Varying a minibinder against a YceI-like protein

The target, a lipid/polyisoprenoid-binding YceI-like domain-containing protein from Flavobacteriaceae: MKKVISSIIMLLIVTTTIQSQEALKNVLLDIKLPSSVLVNGTSTLHDWVSKVEKTAAKIEINNYYDIAIETLEVKIEATSIKSGKKLMDKLTYKALKAEEFPLITFIFKKGEIISENTDSINIKLKGNLTIAGITKNVAVLTTINKLGNEITLIGKHKLKMTDFGIKPPTALLGTIKTGNEITIEFNLKF

The starting minibinder, 63 residues long: EPPRTGFTDKELIDYLERYIEDNPRVSRSEIFYILRANGVSGDKAEETRDEVVEMFDLPGDDN

The predicted pose of the binder on its target:
Amino acid sequence: MKKVISSIIMLLIVTTTIQSQEALKNVLLDIKLPSSVLVNGTSTLHDWVSKVEKTAAKIEINNYYDIAIETLEVKIEATSIKSGKKLMDKLTYKALKAEEFPLITFIFKKGEIISENTDSINIKLKGNLTIAGITKNVAVLTTINKLGNEITLIGKHKLKMTDFGIKPPTALLGTIKTGNEITIEFNLKF
Amino acid sequence: EPPRTGFTDKELIDYLERYIEDNPRVSRSEIFYILRANGVSGDKAEETRDEVVEMFDLPGDDN
């Protein structure tokens, strides 16, 4: 009986040690629900909002003492951008050249920390944003939160359609014109 | 009543919007002919007709 108890205790100690070693590794996380990406824009008729319905993302973080991003990749299906209006969506997909360039991507390169708390970082995420086949290096203002095992990336990013070779759509003999500037609003959970 | 020759593009679209409000069963071909009667080229009139039909969610397939 004493030998069996000692074997059980040794097994528990080994299990705890293995779990501690995994906690010291970089952690690779996939995006999970609920996450959101909103596209906000203007037009001569009204302001508009589209929701991205298909976002794939992976983040690799250093999980020792600080939140440090090693890699981040976000992929959005261009045809998953939905406004709730068929005309708007059709114009959006044509403007994005979605048939030729079905994916919008952001590939992280470098972080520039603005401010840091124990569970929260305000950071510029510098990386390559590809839209409609054109790649631009951008800096995206982001708040990273860690709450328990959950990592969230929250922020807003302004861009101009013309910076990506996109002509802002028009309709009805040019009487409806979309504004050149859009704001991407994201809340990504991992 | 359709607008006369010399309407701006905005005035024509405003007229079409009011016309559709007054005639919600208007056909695609009638919208096309209104655009043509006001000087919109054939290809542009087809494109604009399709945009009008989709924007106003018209019944679409009546001629």

The site had two main parts: a target loop carrying Ala171, Leu172, Leu173, Thr175 and Ile176, and a helical stretch around Lys86 and Leu87. The binder met the loop with Asp9 and Ile13 from its first helix, Val40 from a loop of its own, and Lys44, Thr48, Val52 and Met55 from its third helix. Also on the third helix, Glu51 reached both parts of the site, and Glu54 lay against the helical stretch.

All the structures and binding outcomes here were computed, and none came from an assay. Each design was made from the best one up to that point, called the template, and compared with it.

Design 1. My guess from the prediction is that E54L, in the binder's third helix, greatly strengthened binding. Glu54 had rested against the target's Lys86 and Leu87 and made a hydrogen bond to the Leu87 backbone. Leucine gave up that bond, kept both neighbours and also reached the target's Lys90. A lysine has a long hydrocarbon stem beneath its charge, so this patch was probably more welcoming to a nonpolar side chain than its sequence suggested. Elsewhere, binder Glu47 and Asp57 gained salt bridges to target Lys94 and Lys86, respectively, while binder Thr48 lost touch with target Leu172. This design became the template.

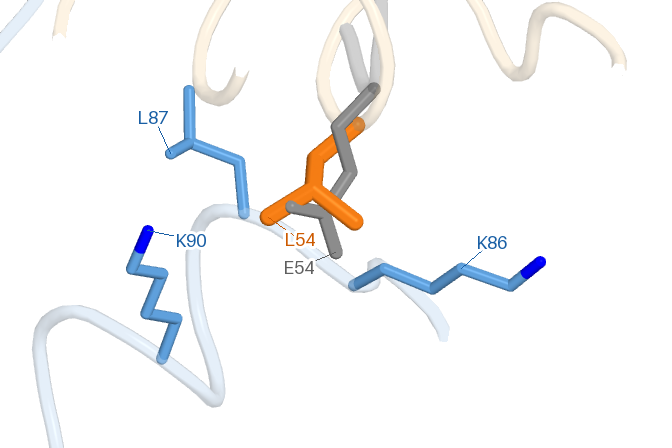
The E54L swap beside Lys86, Leu87 and Lys90, with the old side chain in gray, the new one in orange and the target's residues in blue. Throughout, dashed lines are the polar contacts of just the one model drawn; only those that persist from model to model count as bonds in the text.

Design 2. The pair D9V and E51K was expected to weaken the complex severely. In the template, Asp9 touched the target's Leu173, while Glu51 lay against target Leu87 and Ala171 and hydrogen-bonded to the backbone of Leu172. The variant could not be placed reliably on the target, so there were no new contacts to read, and this design alone could not separate the two swaps. Neither was kept.

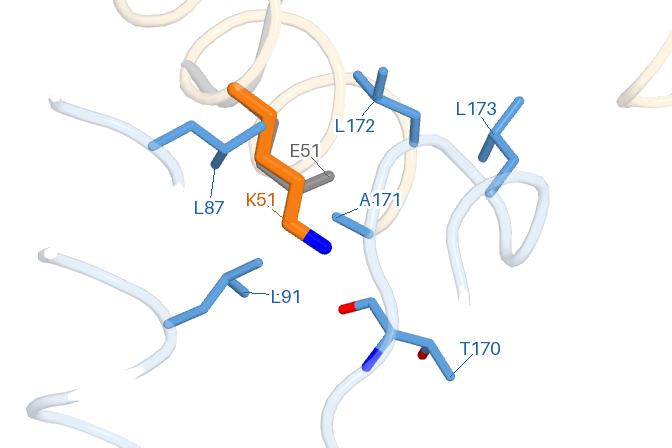
E51K, with the variant laid onto the template's pose, near target Leu87, Leu91 and the loop from Thr170 to Leu173.

Design 3. With K10Q and T48M, the binder was predicted to hold the target far less firmly. Lys10, in the first helix, had only grazed the target's Thr175, whereas Thr48 sat against target Leu173. No dependable arrangement emerged for the new complex. A long methionine may not have fitted where the compact threonine did, though the loss of the lysine could also have mattered. The template stayed as it was.

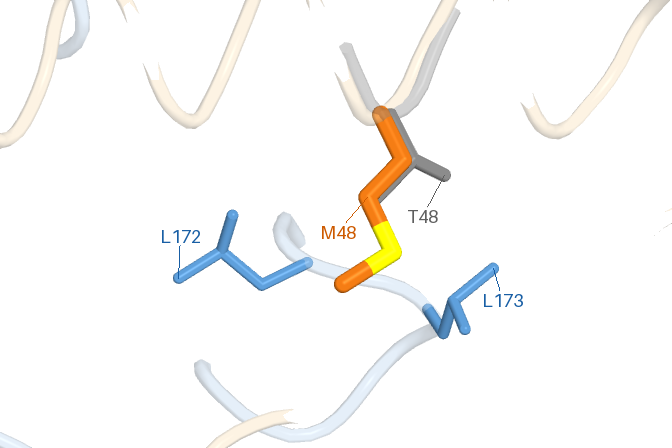
T48M beside the target's Leu172 and Leu173.

Design 4. My reading of the prediction is that V40I with E51Y weakened binding a great deal. Val40 had been one of the binder residues around target Leu173, and isoleucine added a carbon there. Tyrosine put a bulky ring where Glu51 had reached the target loop's backbone. Either might have crowded the interface, but the binder's position was too uncertain to tell, and both swaps were dropped.

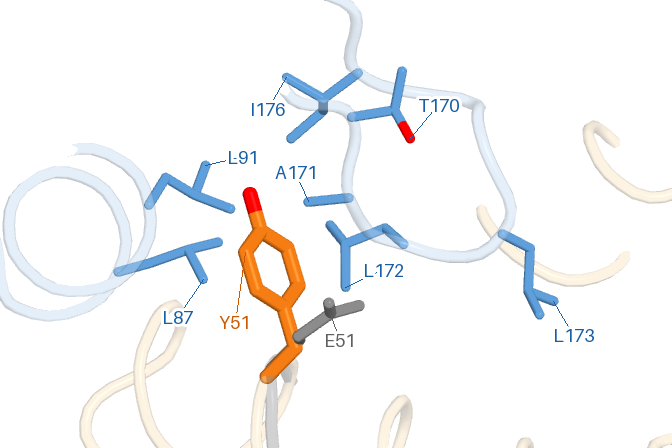
E51Y, with the variant overlaid on the template's pose, among target residues including Leu87, Ala171, Leu172 and Ile176.

Design 5. On its own, E51K was expected to leave the complex much weaker. Once more there was no trustworthy bound structure. A glutamate can accept a hydrogen bond from a backbone NH, which a positively charged lysine cannot, so losing the bond to target Leu172 was a likely cause. The charge reversal may also have been unwelcome near the target's lysines. This swap, which was discarded, was enough to account for design 2 without any help from D9V.

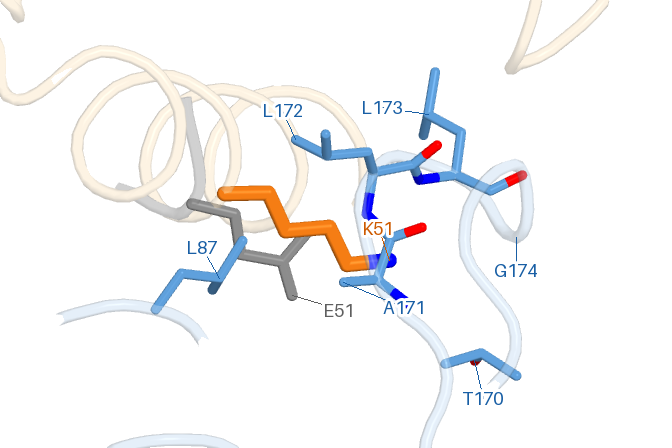
E51K, with the variant placed on the template's pose, next to target Leu87 and the loop from Thr170 to Gly174.

Design 6. With E17F, in the first helix, the modelled binder held the target more firmly. Glu17 had made no lasting contact with the target, but phenylalanine reached the target's Leu172, and binder Thr48 regained its contact with that same leucine. The ring probably helped by extending the nonpolar surface around Leu172 and shielding more of it from water. The template now carried E54L and E17F.

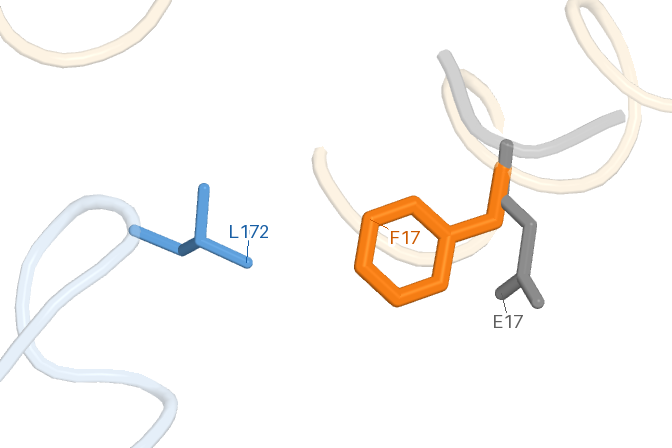
E17F beside the target's Leu172.

Design 7. Going by the prediction, my guess is that E51A weakened binding. Alanine still touched target Leu87, but it lost the contact with Ala171 and the hydrogen bond to the Leu172 backbone. Since alanine brings neither bulk nor positive charge, this suggested that the glutamate was doing useful work of its own, beyond simply fitting the space. Glu51 stayed.

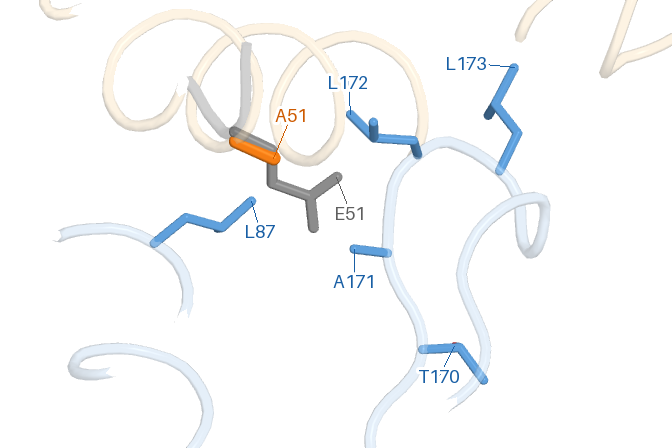
E51A with target Leu87 and the loop from Thr170 to Leu173.

Design 8. The first-helix swap L12K was expected to leave the complex essentially unchanged. Leu12 had only brushed the target's Leu173, and lysine made no consistent contact at all. The position seemed to lie at the fringe of the interface, where even trading a hydrocarbon for a charge mattered little. The template kept its leucine.

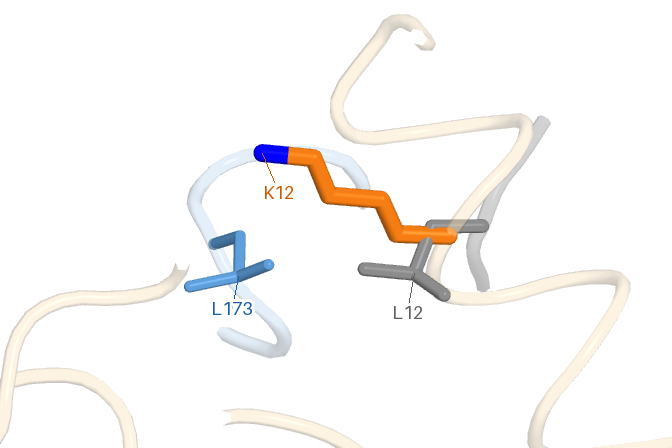
L12K near the target's Leu173.

Design 9. With D9M, the binder's computed hold on the target was less firm. Methionine lay against target Leu173 just as aspartate had, so the contacts did not explain the loss. Aspartate often stabilizes the start of a helix, which was one possible reason to prefer it here. The swap was not carried forward.

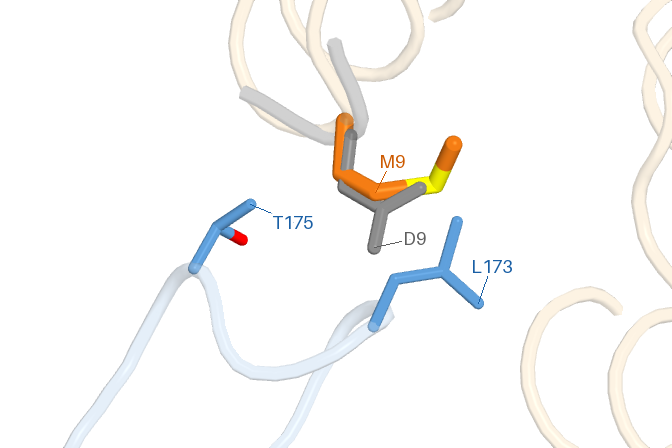
D9M beside the target's Leu173 and Thr175.

Design 10. I took the prediction to mean that D9L with E51Y sharply weakened binding. The swaps replaced the aspartate beside target Leu173 and the glutamate bonded to the target's Leu172 backbone, and the variant found no convincing position on the target. Both designs containing Tyr51 had now fared badly, in line with the other swaps at that position, although neither isolated the tyrosine. The template was unchanged.

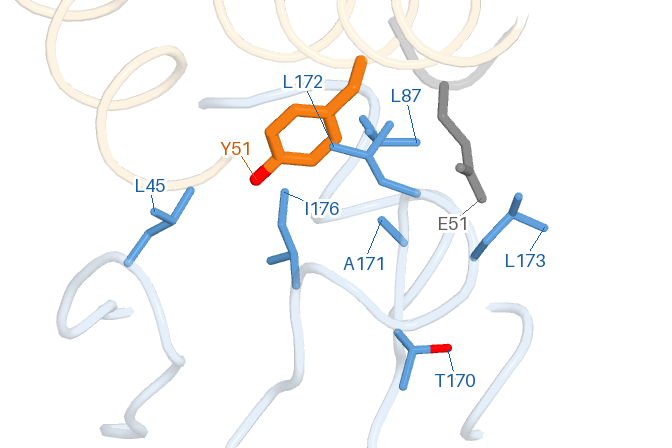
E51Y among target residues including Leu45, Leu87, Ala171 and Leu172.

Design 11. D9N was expected to leave the complex about as strong as before. Asparagine kept the contact with target Leu173 and added a hydrogen bond to its backbone. An exposed hydrogen bond competes with water, which may be why this one brought no clear gain. Set beside D9M, the result suggested that a short polar side chain suited binder position 9 and that the charge was optional. Asp9 remained in the template.

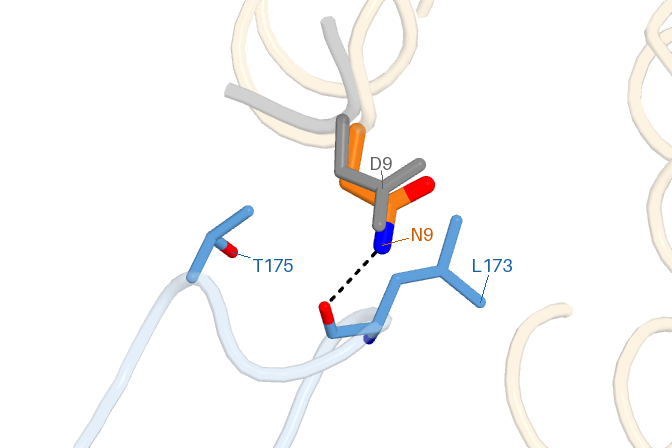
D9N beside the target's Leu173 and Thr175.

Design 12. With F7L and V52L, the binder was predicted to grip the target more firmly. Position 7, in a binder loop, had no persistent contact with the target as either phenylalanine or leucine. In the third helix, Val52 only skimmed target Leu172 in the template, while the longer leucine settled against it. Leucine also tends to suit a helix better than valine does. That offered a plausible explanation, but neither swap was tried alone, so the gain belonged to the pair. Both joined E54L and E17F in the template.

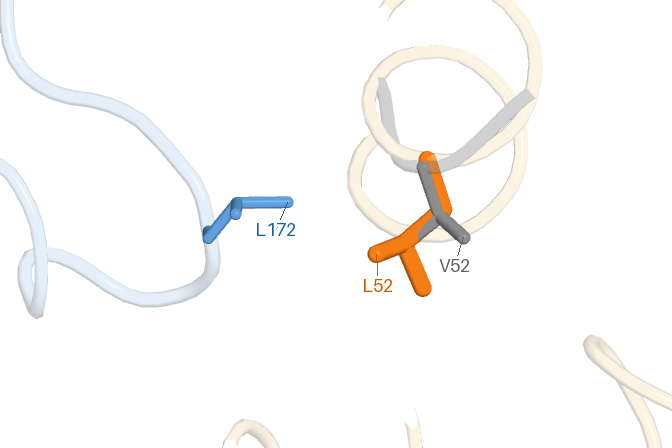
V52L beside the target's Leu172.

Design 13. My guess, based on the computed result, is that E51V with L54S weakened binding drastically. Val51 touched target Leu87, Ala171 and Leu172 but could not supply the hydrogen bond to the backbone. Ser54 lost the leucine's contacts with target Lys86, Leu87 and Lys90 and only just reached Lys85. Binder Met55 also came away from target Leu87, and binder Asp57 lost its salt bridge to target Lys86. The design appeared to loosen both parts of the site at once, and it was set aside.

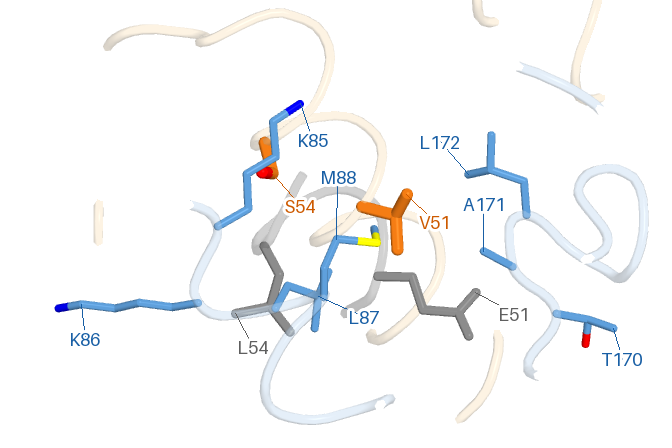
E51V and L54S with target residues Lys85 to Met88 and Thr170 to Leu172.

Design 14. Together, I13H and M55Y were expected to weaken the complex greatly. Ile13 had nestled against the target's Leu172, Leu173 and Thr175. Histidine touched and hydrogen-bonded to Thr175 but let go of both leucines. Tyr55 kept the methionine's contacts with target Leu87 and Leu172 and added Leu45, while binder Leu12 and Glu51 picked up contacts with target Leu173 and Leu172, respectively. Those additions did not rescue the design. The cost could have come from losing the isoleucine's nonpolar cover, from accommodating the tyrosine ring, or from both. Neither swap was retained.

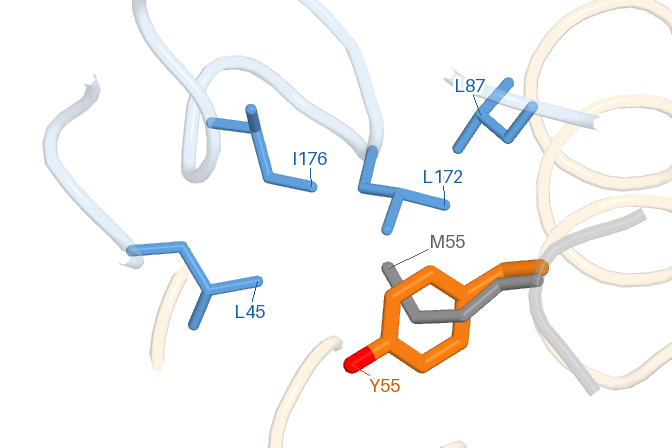
M55Y among the target's Leu45, Leu87, Leu172 and Ile176.

Design 15. With T48F and L54Y, the binder held the target far less firmly in the prediction. Thr48 had sat against target Leu172 and Leu173, and Leu54 against target Lys86, Leu87 and Lys90. Two large rings on the third helix may have kept it from seating, but with no reliable structure for the variant, that remained conjecture. The template stood.

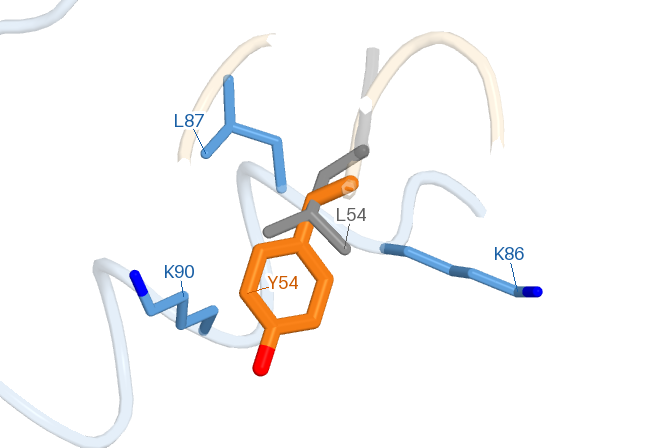
L54Y beside the target's Lys86, Leu87 and Lys90.

Design 16. My guess from the modelling is that L54M left binding about the same. Methionine covered the target's Lys86, Leu87 and Lys90, as leucine had. This fitted the idea that the patch suited a medium-sized nonpolar side chain without demanding one exact shape. Leu54 was kept.

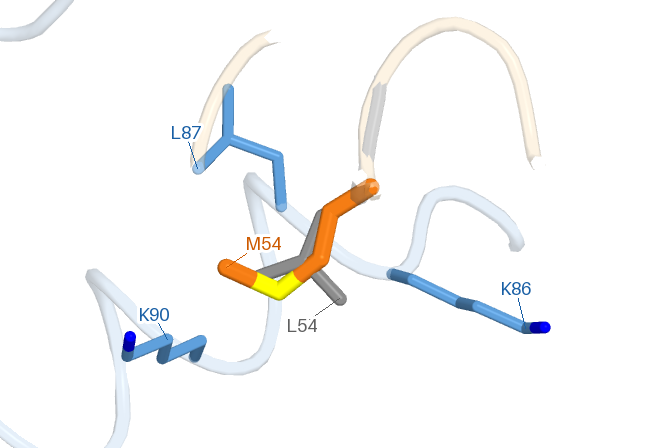
L54M beside the target's Lys86, Leu87 and Lys90.

The best of the series was design 12, which carried F7L, E17F, V52L and E54L and was predicted to bind far better than the starting binder.

Its sequence: EPPRTGLTDKELIDYLFRYIEDNPRVSRSEIFYILRANGVSGDKAEETRDELVLMFDLPGDDN

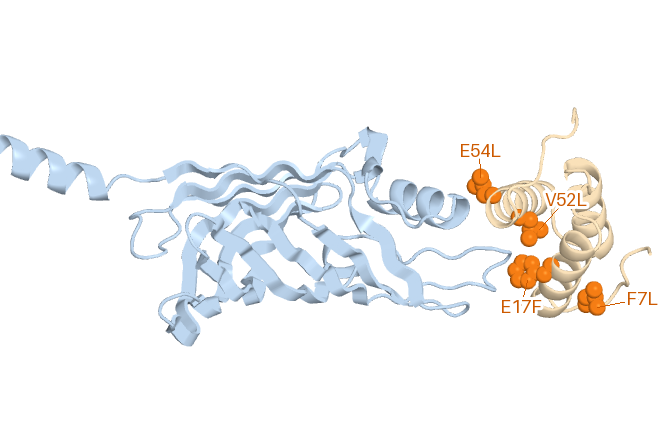
The whole final complex, with the target in pale blue, the binder in pale orange and the side chains changed by F7L, E17F, V52L and E54L as orange spheres.

At the target's loop, the predictions favored a close, largely nonpolar enclosure for Leu172 and Leu173. Binder Phe17, Leu52 and Met55 met Leu172, binder Asp9, Val40 and Lys44 met Leu173, and binder Ile13 and Thr48 touched both. Two positions here did best with polar side chains. Position 9 accepted aspartate or asparagine, and position 51 favored glutamate, probably for its hydrogen bond to the Leu172 backbone. At the target's helical stretch, the predictions favored leucine or methionine at binder position 54, lying across Lys86, Leu87 and Lys90, with binder Asp57 nearby to pair with the charge of Lys86.

The clearest things to avoid, by the same predictions, were replacing the binder's Glu51, especially with lysine, and using glutamate at position 54 or methionine at position 9. Larger side chains at 48, histidine at 13, tyrosine at 55, and serine or tyrosine at 54 also deserved caution, though each was tried only alongside another swap. Overall, the modelled target favored a binder that covered its leucines and lysine stems with well-fitted nonpolar side chains while keeping a glutamate within reach of its loop backbone.